Q: The target is sporulation initiation phosphotransferase F, from Bacilli.

Target sequence: MKGKVLIVDDQFGIRILLNEVLQKEGYDTYQAANGVHALEIVTKYSPDLVLLDMKIPGMDGIEILKRMKVIDPDIRVIIMTAYGELDMIQEAKELGALTHFAKPFDIDDIRAAVKKYIPISTN

Starting nanobody, numbered sequentially along its chain: QVQLQESGGGLVQAGGSLRLSCAASGNIRSILFTGWYRQAPGKEREFVAGISSRGSTYYADSVKGRFTISRDNAKNTVYLQMNSLKPEDTAVYYCAVLIYENKGKIIVAEYWGQGTQVTVSS

A model of the two together, with the target as the first chain:
């Protein structure tokens, strides 16, 4: 078992695209369209890695990141942001985000980052 | 670059029908997915229906059996046929596309329309 990845993005097409890419790499995948649902999934399924879109309308991405770390201090988070969001990126890194990606994004970079940062399973 | 124009919104009585259109122009050969989303005042934007470039269709549970998504490739237009409308369907409806670009890398970009109002009265 390669690990559990949660994809958080309100764009349905992005969720199904990344779900397919990551499932083909052998990960178990979960999807959430908003931060509230993402927190429910973190609580219920304990994903190893979260891809968190900070651009979701109506969502305070920094607050969601904080709450994820309260629920699971060991959870690994990669954020996705708009180009030029330097202050948000720095704040997320101070809260423990591993790295960031801008949108538009390169699929190969996402695949490589998940492989790099996901914990290695003993299974 | 892709430009999206939604149309077909308006005021309708409960039980009525509307057809929304999302016309795409620009670099449309690379569209992977077209979706409809809606946002009511004070609520989060939610997925309604979508269609992939290969023709697979997807629906939110709340609209299954009432809404139908379709595509006319000759007109580069995606339609959302909304039947048996309820007051709960009142929202601004947005069209969005997911674009694949190959410029030495596989780049994924998203574009959103301006929205069209749908109001369902009792």
């Amino acid at each position: 078992m390669k690990g559990k990845v949660l994809i958080v993005d309100d764009q349905f097409g992005i969720r199904i695209l990344l779900n397919e890419v990551l499932q083909k790499e052998g990960y178990d995948t979960y999807q959430a369209a908003n931060g509230v649902h993402a927190l429910e999934i973190v609580t219920k399924y304990s994903p190893d890695l979260v891809l968190l879109d900070m651009k979701i309308p109506g969502m305070d991405g920094i607050e969601i990141l904080k709450r994820m770390k309260v629920i699971d201090p060991d959870i690994r988070v990669i954020i996705m942001t708009a180009y030029g969001e330097l202050d948000m990126i720095q704040e997320a890194k101070e809260l423990g985000a591993l790295t960031h990606f801008a949108k538009p994004f390169d699929i190969d970079d996402i695949r490589a980052a998940v492989k790099k940062y996901i914990p290695i399973s003993t299974n | 670059q892709v430009q999206l124009q939604e149309s077909g919104g308006g005021l309708v009585q409960a039980g009525g029908s509307l057809r929304l259109s999302c016309a795409a122009s620009g670099n449309i050969r690379s569209i992977l997915f077209t979706g409809w989303y809606r946002q009511a005042p004070g609520k989060e934007r939610e997925f309604v229906a979508g269609i992939s470039s290969r023709g697979s269709t997807y629906y939110a549970d709340s609209v299954k059996g009432r809404f139908t998504i379709s595509r006319d490739n000759a007109k580069n237009t995606v339609y959302l046929q909304m039947n048996s409308l309820k007051p709960e369907d009142t929202a601004v409806y947005y069209c969005a596309v997911l674009i694949y670009e190959n410029k030495g890398k596989i780049i994924v970009a998203e574009y959103w329309g301006q929205g069209t109002q749908v109001t369902v009265s009792s």

A: All structures and outcomes here are computed predictions, untested by experiment.

Q: What does the first round's replacement, A96I, do?

A: It is predicted to diminish binding sharply. The binder's Ala96, at the base of CDR3, only grazes the target's Gln11, and with isoleucine there the model finds no reliable binding arrangement. A larger, branched side chain probably lacks room. The starting design remains the incumbent, the best so far.

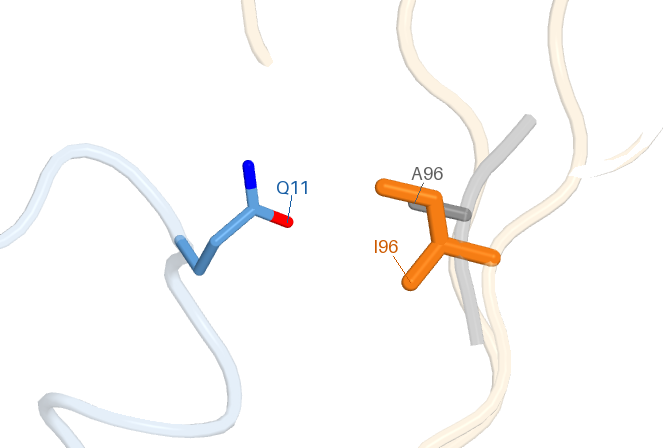
A96I beside the target's Gln11, with the old side chain gray, the new one orange and target residues blue. Dashes in these pictures mark polar contacts in a single prediction; the text counts only contacts that most of the models share.

Q: What about F33K+A109P?

A: Expect a much weaker binder, with no dependable placement on the target. The binder's Phe33 in CDR1 rests against the target's helical Phe12, Gly13 and Ile16, while Ala109 in CDR3 meets the target's Pro104. Lysine brings charge to a nonpolar patch and proline restricts the backbone, so either could be responsible.

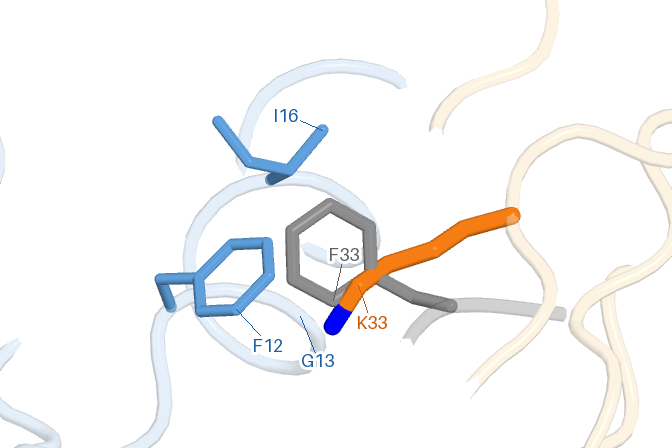
F33K with the target's Phe12, Gly13 and Ile16.

Q: And F33W+V108D?

A: This pair is predicted to weaken binding greatly, leaving the complex uncertain. The binder's Val108 lies against the target's Leu17, Phe105 and Ile107 and forms a backbone hydrogen bond with that Phe105. Burying aspartate among such greasy neighbors is probably costly, though the bulkier ring at binder position 33 may also interfere.

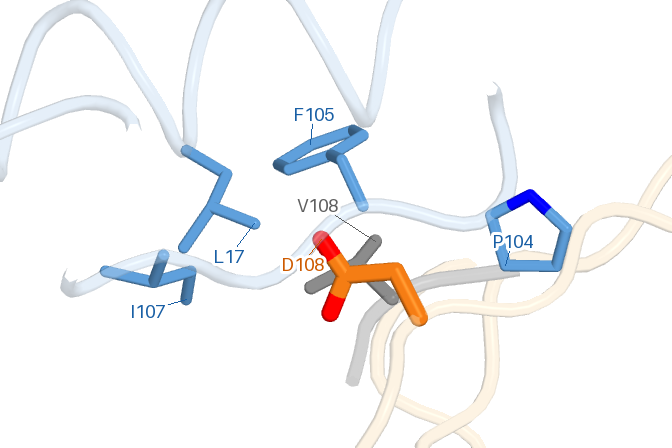
V108D overlaid on the incumbent's pose, with the target's Leu17, Pro104, Phe105 and Ile107.

Q: How does L32Y fare?

A: It is predicted to boost binding and becomes the incumbent. The binder's Leu32 in CDR1 has no consistent partner, whereas tyrosine reaches the target's Leu17. The longer aromatic side chain appears to cover more of the helix's nonpolar face.

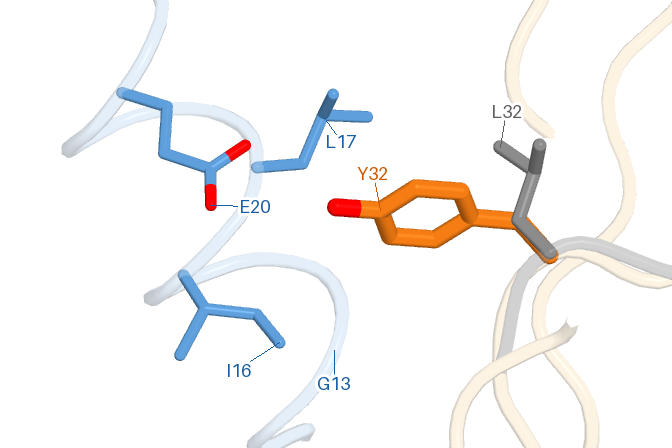
L32Y with the target's Gly13, Ile16, Leu17 and Glu20.

Q: What happens with Y58K?

A: The variant is expected to be a weaker binder. The binder's Tyr58 in CDR2 touches the target's Phe12 and Ile16; lysine keeps only Phe12. The binder's Tyr32 also loses the target's Leu17, and its Phe33 loses Ile16. A broad ring seems to support this cluster better than a flexible, charged chain.

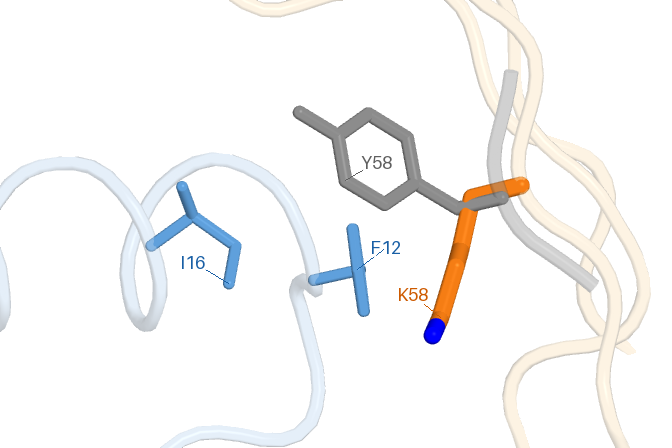
Y58K with the target's Phe12 and Ile16.

Q: What comes of Y32N+F33W+G104V+E110L?

A: Together they are predicted to diminish binding severely, and no trustworthy complex emerges. The binder gives up Tyr32 against the target's Leu17, alters Phe33 again, and loses the salt bridge from Glu110 in CDR3 to the target's Lys103. The binder's Gly104 has no regular contact to lose. The blame cannot be apportioned.

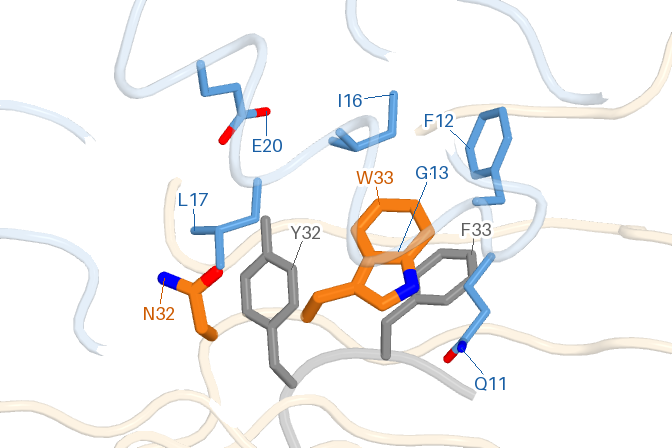
F33W and Y32N with the target's Phe12, Gly13, Ile16, Leu17 and Glu20.

Q: And F33I+L98Y?

A: A far weaker binder is expected. The binder's Ile33 keeps the target's Phe12 and Gly13 but misses Ile16. In CDR3, Tyr98 adds the target's Gln11 and Phe12 to the Gly13 and Ile14 that leucine touches. However, the binder shifts, and its framework Tyr37 loses a hydrogen bond to the target's Phe12 backbone. The new contacts seem to come at the expense of the original fit.

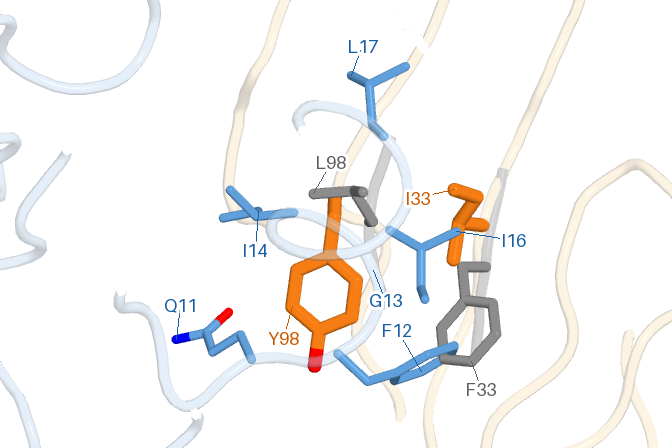
F33I and L98Y with the target's Gln11, Phe12, Gly13, Ile14, Ile16 and Leu17.

Q: What does Y32V+F33Q+L98S+I107H do?

A: Binding is predicted to weaken drastically, with no convincing placement. The binder's positions 32, 33 and 98 face the target's helix, and its Ile107 in CDR3 lies along the target's Pro104, Phe105 and Asp106. Smaller or more polar side chains plausibly strip nonpolar cover from both patches, but no single replacement is isolated.

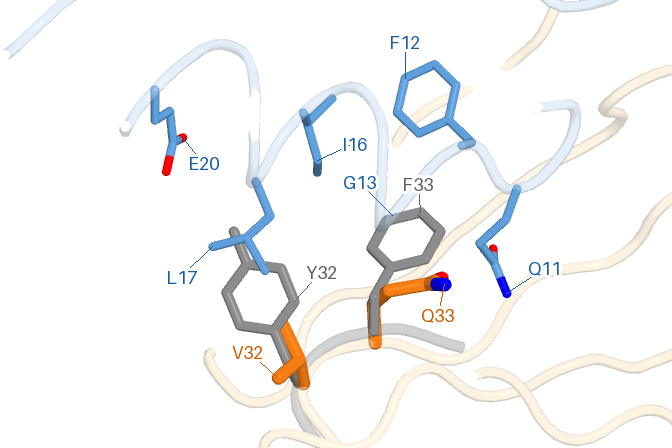
F33Q and Y32V overlaid on the incumbent's pose, with the target's Phe12, Gly13, Ile16, Leu17 and Glu20.

Q: How about F33I+I107Y?

A: This too is expected to be a much weaker binder. The binder's Ile33 again falls short of the target's Ile16, and its Tyr107 retains only Pro104 on the target's loop. The binder's Val108 also loses the target's Ile107. Shape, as well as hydrophobicity, seems to matter.

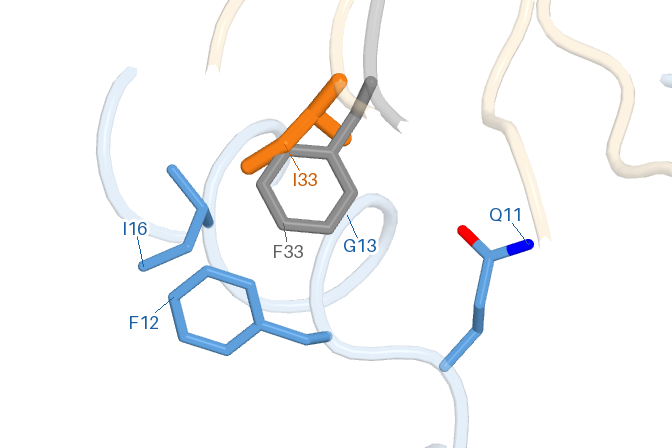
F33I with the target's Gln11, Phe12, Gly13 and Ile16.

Q: What is the outcome of Y58L+G104Y+I106M+E110D?

A: The set is predicted to diminish binding greatly, and the complex is unresolved. It removes the binder's Tyr58 ring and replaces its Ile106, which pairs backbones with the target's Ile107. Aspartate at binder position 110 may be too short to reach the target's Lys103 while remaining near the acidic Asp9. Any of these could contribute, as could losing glycine's flexibility.

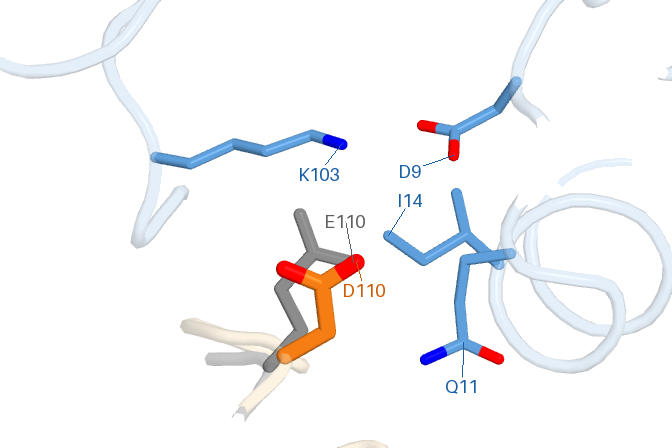
E110D overlaid on the incumbent's pose, with the target's Asp9, Gln11, Ile14 and Lys103.

Q: And A96T+I107D?

A: They are predicted to weaken binding substantially, again without a reliable arrangement. Threonine, like isoleucine earlier, puts a branched side chain at binder position 96, where space may be scarce. Aspartate at binder position 107 replaces nonpolar contact with a charge that could repel the target's Asp106.

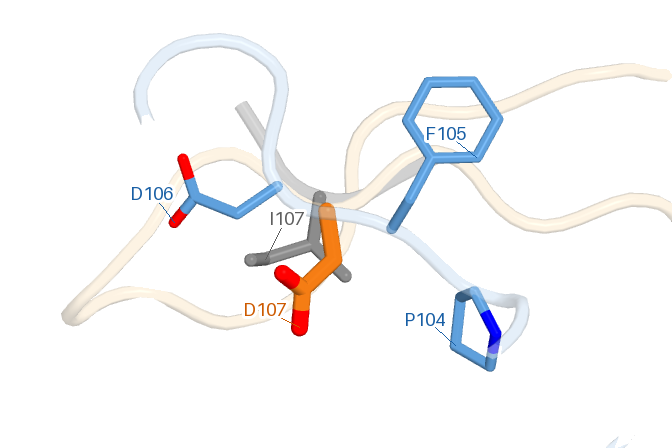
I107D with the target's Pro104, Phe105 and Asp106.

Q: What about Y32L+Y58E?

A: The result is expected to be a far weaker binder, with no settled position on the target. Restoring the binder's Leu32 gives up the contact with the target's Leu17, but the starting design docks with that leucine. That points to Glu58, whose charge probably suits the target's Phe12 and Ile16 poorly.

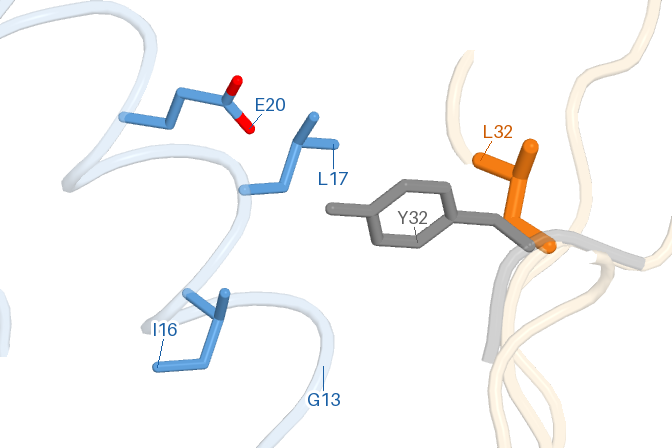
Y32L with the target's Gly13, Ile16, Leu17 and Glu20.

Q: What does L98S do by itself?

A: Predicted binding is about unchanged, so the incumbent stays. The binder's Ser98 keeps the target's Ile14 and trades Gly13 for Gln11. The binder's Ile99 picks up the target's Gly13 and Leu17, while its Tyr32, Phe33 and Tyr37 each lose some packing. Neighbors apparently compensate for the smaller side chain.

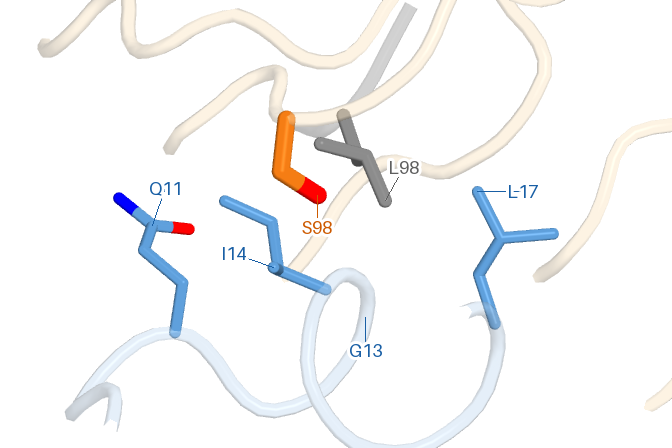
L98S with the target's Gln11, Gly13, Ile14 and Leu17.

Q: And A109L?

A: It is predicted to diminish binding. The binder's Leu109 touches the target's Pro104 just as alanine does, and its Tyr100 even gains the target's Ile107. The contacts do not explain the decline.

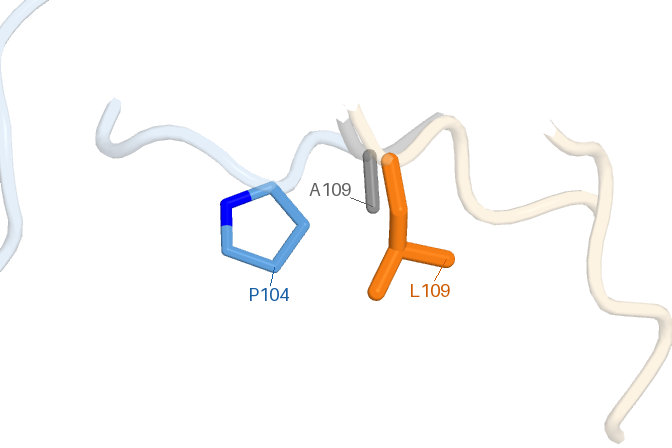
A109L with the target's Pro104.

Q: How does Y32L+L98I+G104I+I106L compare?

A: It is expected to bind about as well as the incumbent, which is retained. The binder's Leu32 only brushes the target's Leu17, but its Ile98 now reaches that residue and Gln11. The binder's Leu106 preserves the backbone bond to the target's Ile107, and its Ile104 finds no lasting partner. Gains elsewhere may offset the missing tyrosine.

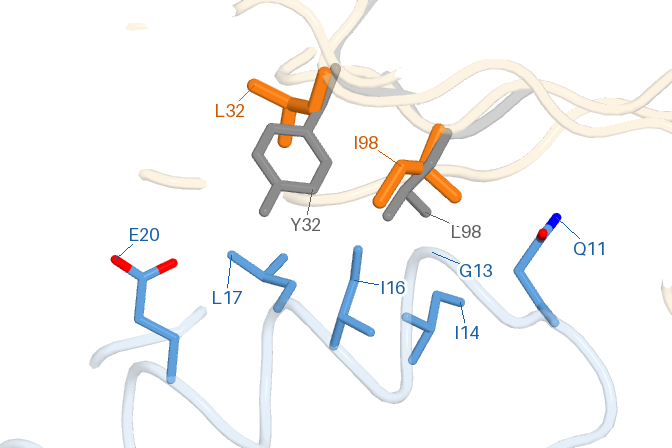
L98I and Y32L with the target's Gln11, Gly13, Ile14, Ile16, Leu17 and Glu20.

Q: What happens with L98I+I106P?

A: This pair is predicted to strengthen binding and becomes the incumbent. The binder's Ile98 keeps leucine's contacts with the target's Gly13 and Ile14. Its Pro106 holds the backbone bond to the target's Ile107 and additionally meets Asp106 and Asp108. The binder's Tyr32 gains the target's Ile16, and its Tyr100 gains Ile107. Proline may stiffen CDR3 in a suitable shape, although neither replacement is tested alone.

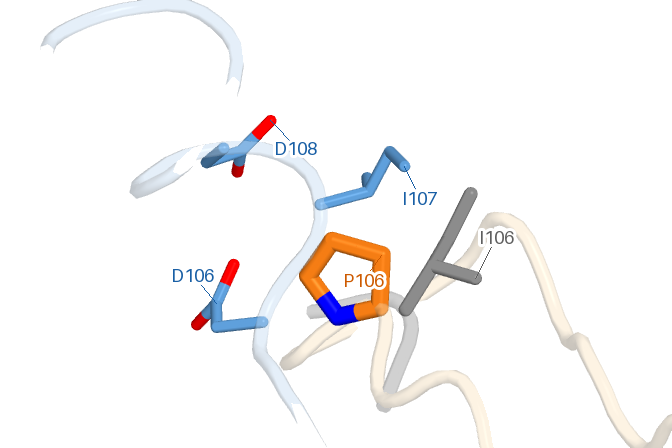
I106P with the target's Asp106, Ile107 and Asp108.

Q: What about E110L?

A: A weaker binder is expected. The binder's Glu110 forms a salt bridge with the target's Lys103, whereas leucine merely leans on the target's Gln11. The binder's Tyr37 also loses packing with the target's Phe12. The charge pair seems worth more than the new contact.

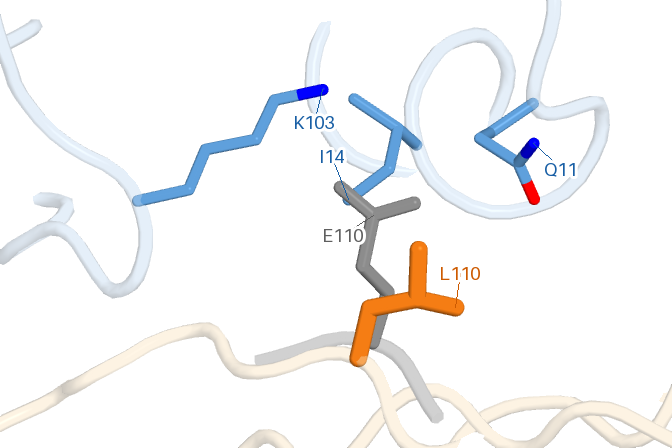
E110L with the target's Gln11, Ile14 and Lys103.

Q: And T57I+K103R+K105R+A109E?

A: The combination is predicted to boost binding, making it the incumbent. The binder's Glu109 sits against the target's Pro104, which alanine only skims in the previous incumbent, and its framework Glu44 gains a hydrogen bond to the target's Asn34. The binder's Ile57, Arg103 and Arg105 make no persistent contacts, with position 105 losing the target's Asp106. Since leucine at 109 also touches Pro104 yet fares worse, that contact alone is a poor explanation, and the credit stays with the group.

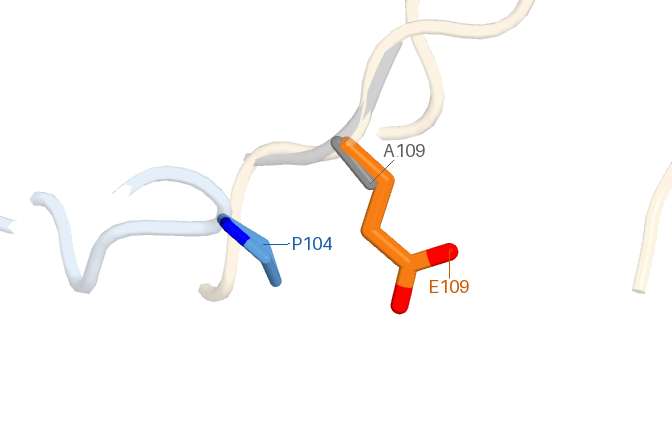
A109E with the target's Pro104.

Q: Which design is best overall?

A: That last incumbent, which is expected to be a far stronger binder than the start and has a confidently modelled interface. It carries L32Y+T57I+L98I+K103R+K105R+I106P+A109E.

Final sequence: QVQLQESGGGLVQAGGSLRLSCAASGNIRSIYFTGWYRQAPGKEREFVAGISSRGSIYYADSVKGRFTISRDNAKNTVYLQMNSLKPEDTAVYYCAVIIYENRGRPIVEEYWGQGTQVTVSS

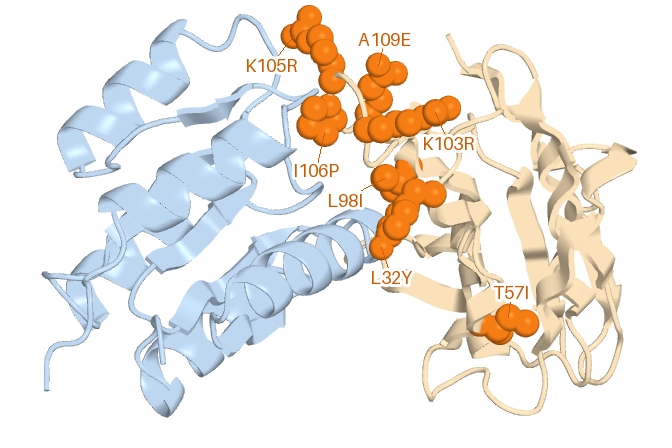
The final complex, with the target pale blue, the binder pale orange and side chains that differ from the start as orange spheres.

Q: What does this target want from a binder?

A: The predictions favor aromatic cover for the target's helix from Phe12 to Leu17, supplied by the binder's Tyr32, Phe33, Phe47 and Tyr58. In the final model, Tyr32 also forms a hydrogen bond with the target's Glu20. Binder position 98 is more forgiving, accommodating leucine, isoleucine or serine.

Along the target's stretch from Pro104 to Asp108, they favor compact nonpolar side chains in CDR3: the binder's Pro106, Ile107 and Val108, with backbone hydrogen bonds from positions 106 and 108 and nearby packing from Tyr100.

Polar contacts complete the interface. The binder's Glu110 pairs with the target's Lys103, and its framework Tyr37, Glu44 and Arg45 engage the target's Gln11, Asn34 and Asp10, respectively, though those framework residues are never varied.

On the binder, the predictions argue against enlarging Ala96, putting charge at 58, or placing leucine at 109 or 110. Replacing Phe33, Ile107 or Val108 also looks risky: every such variant fares much worse, though always alongside other replacements.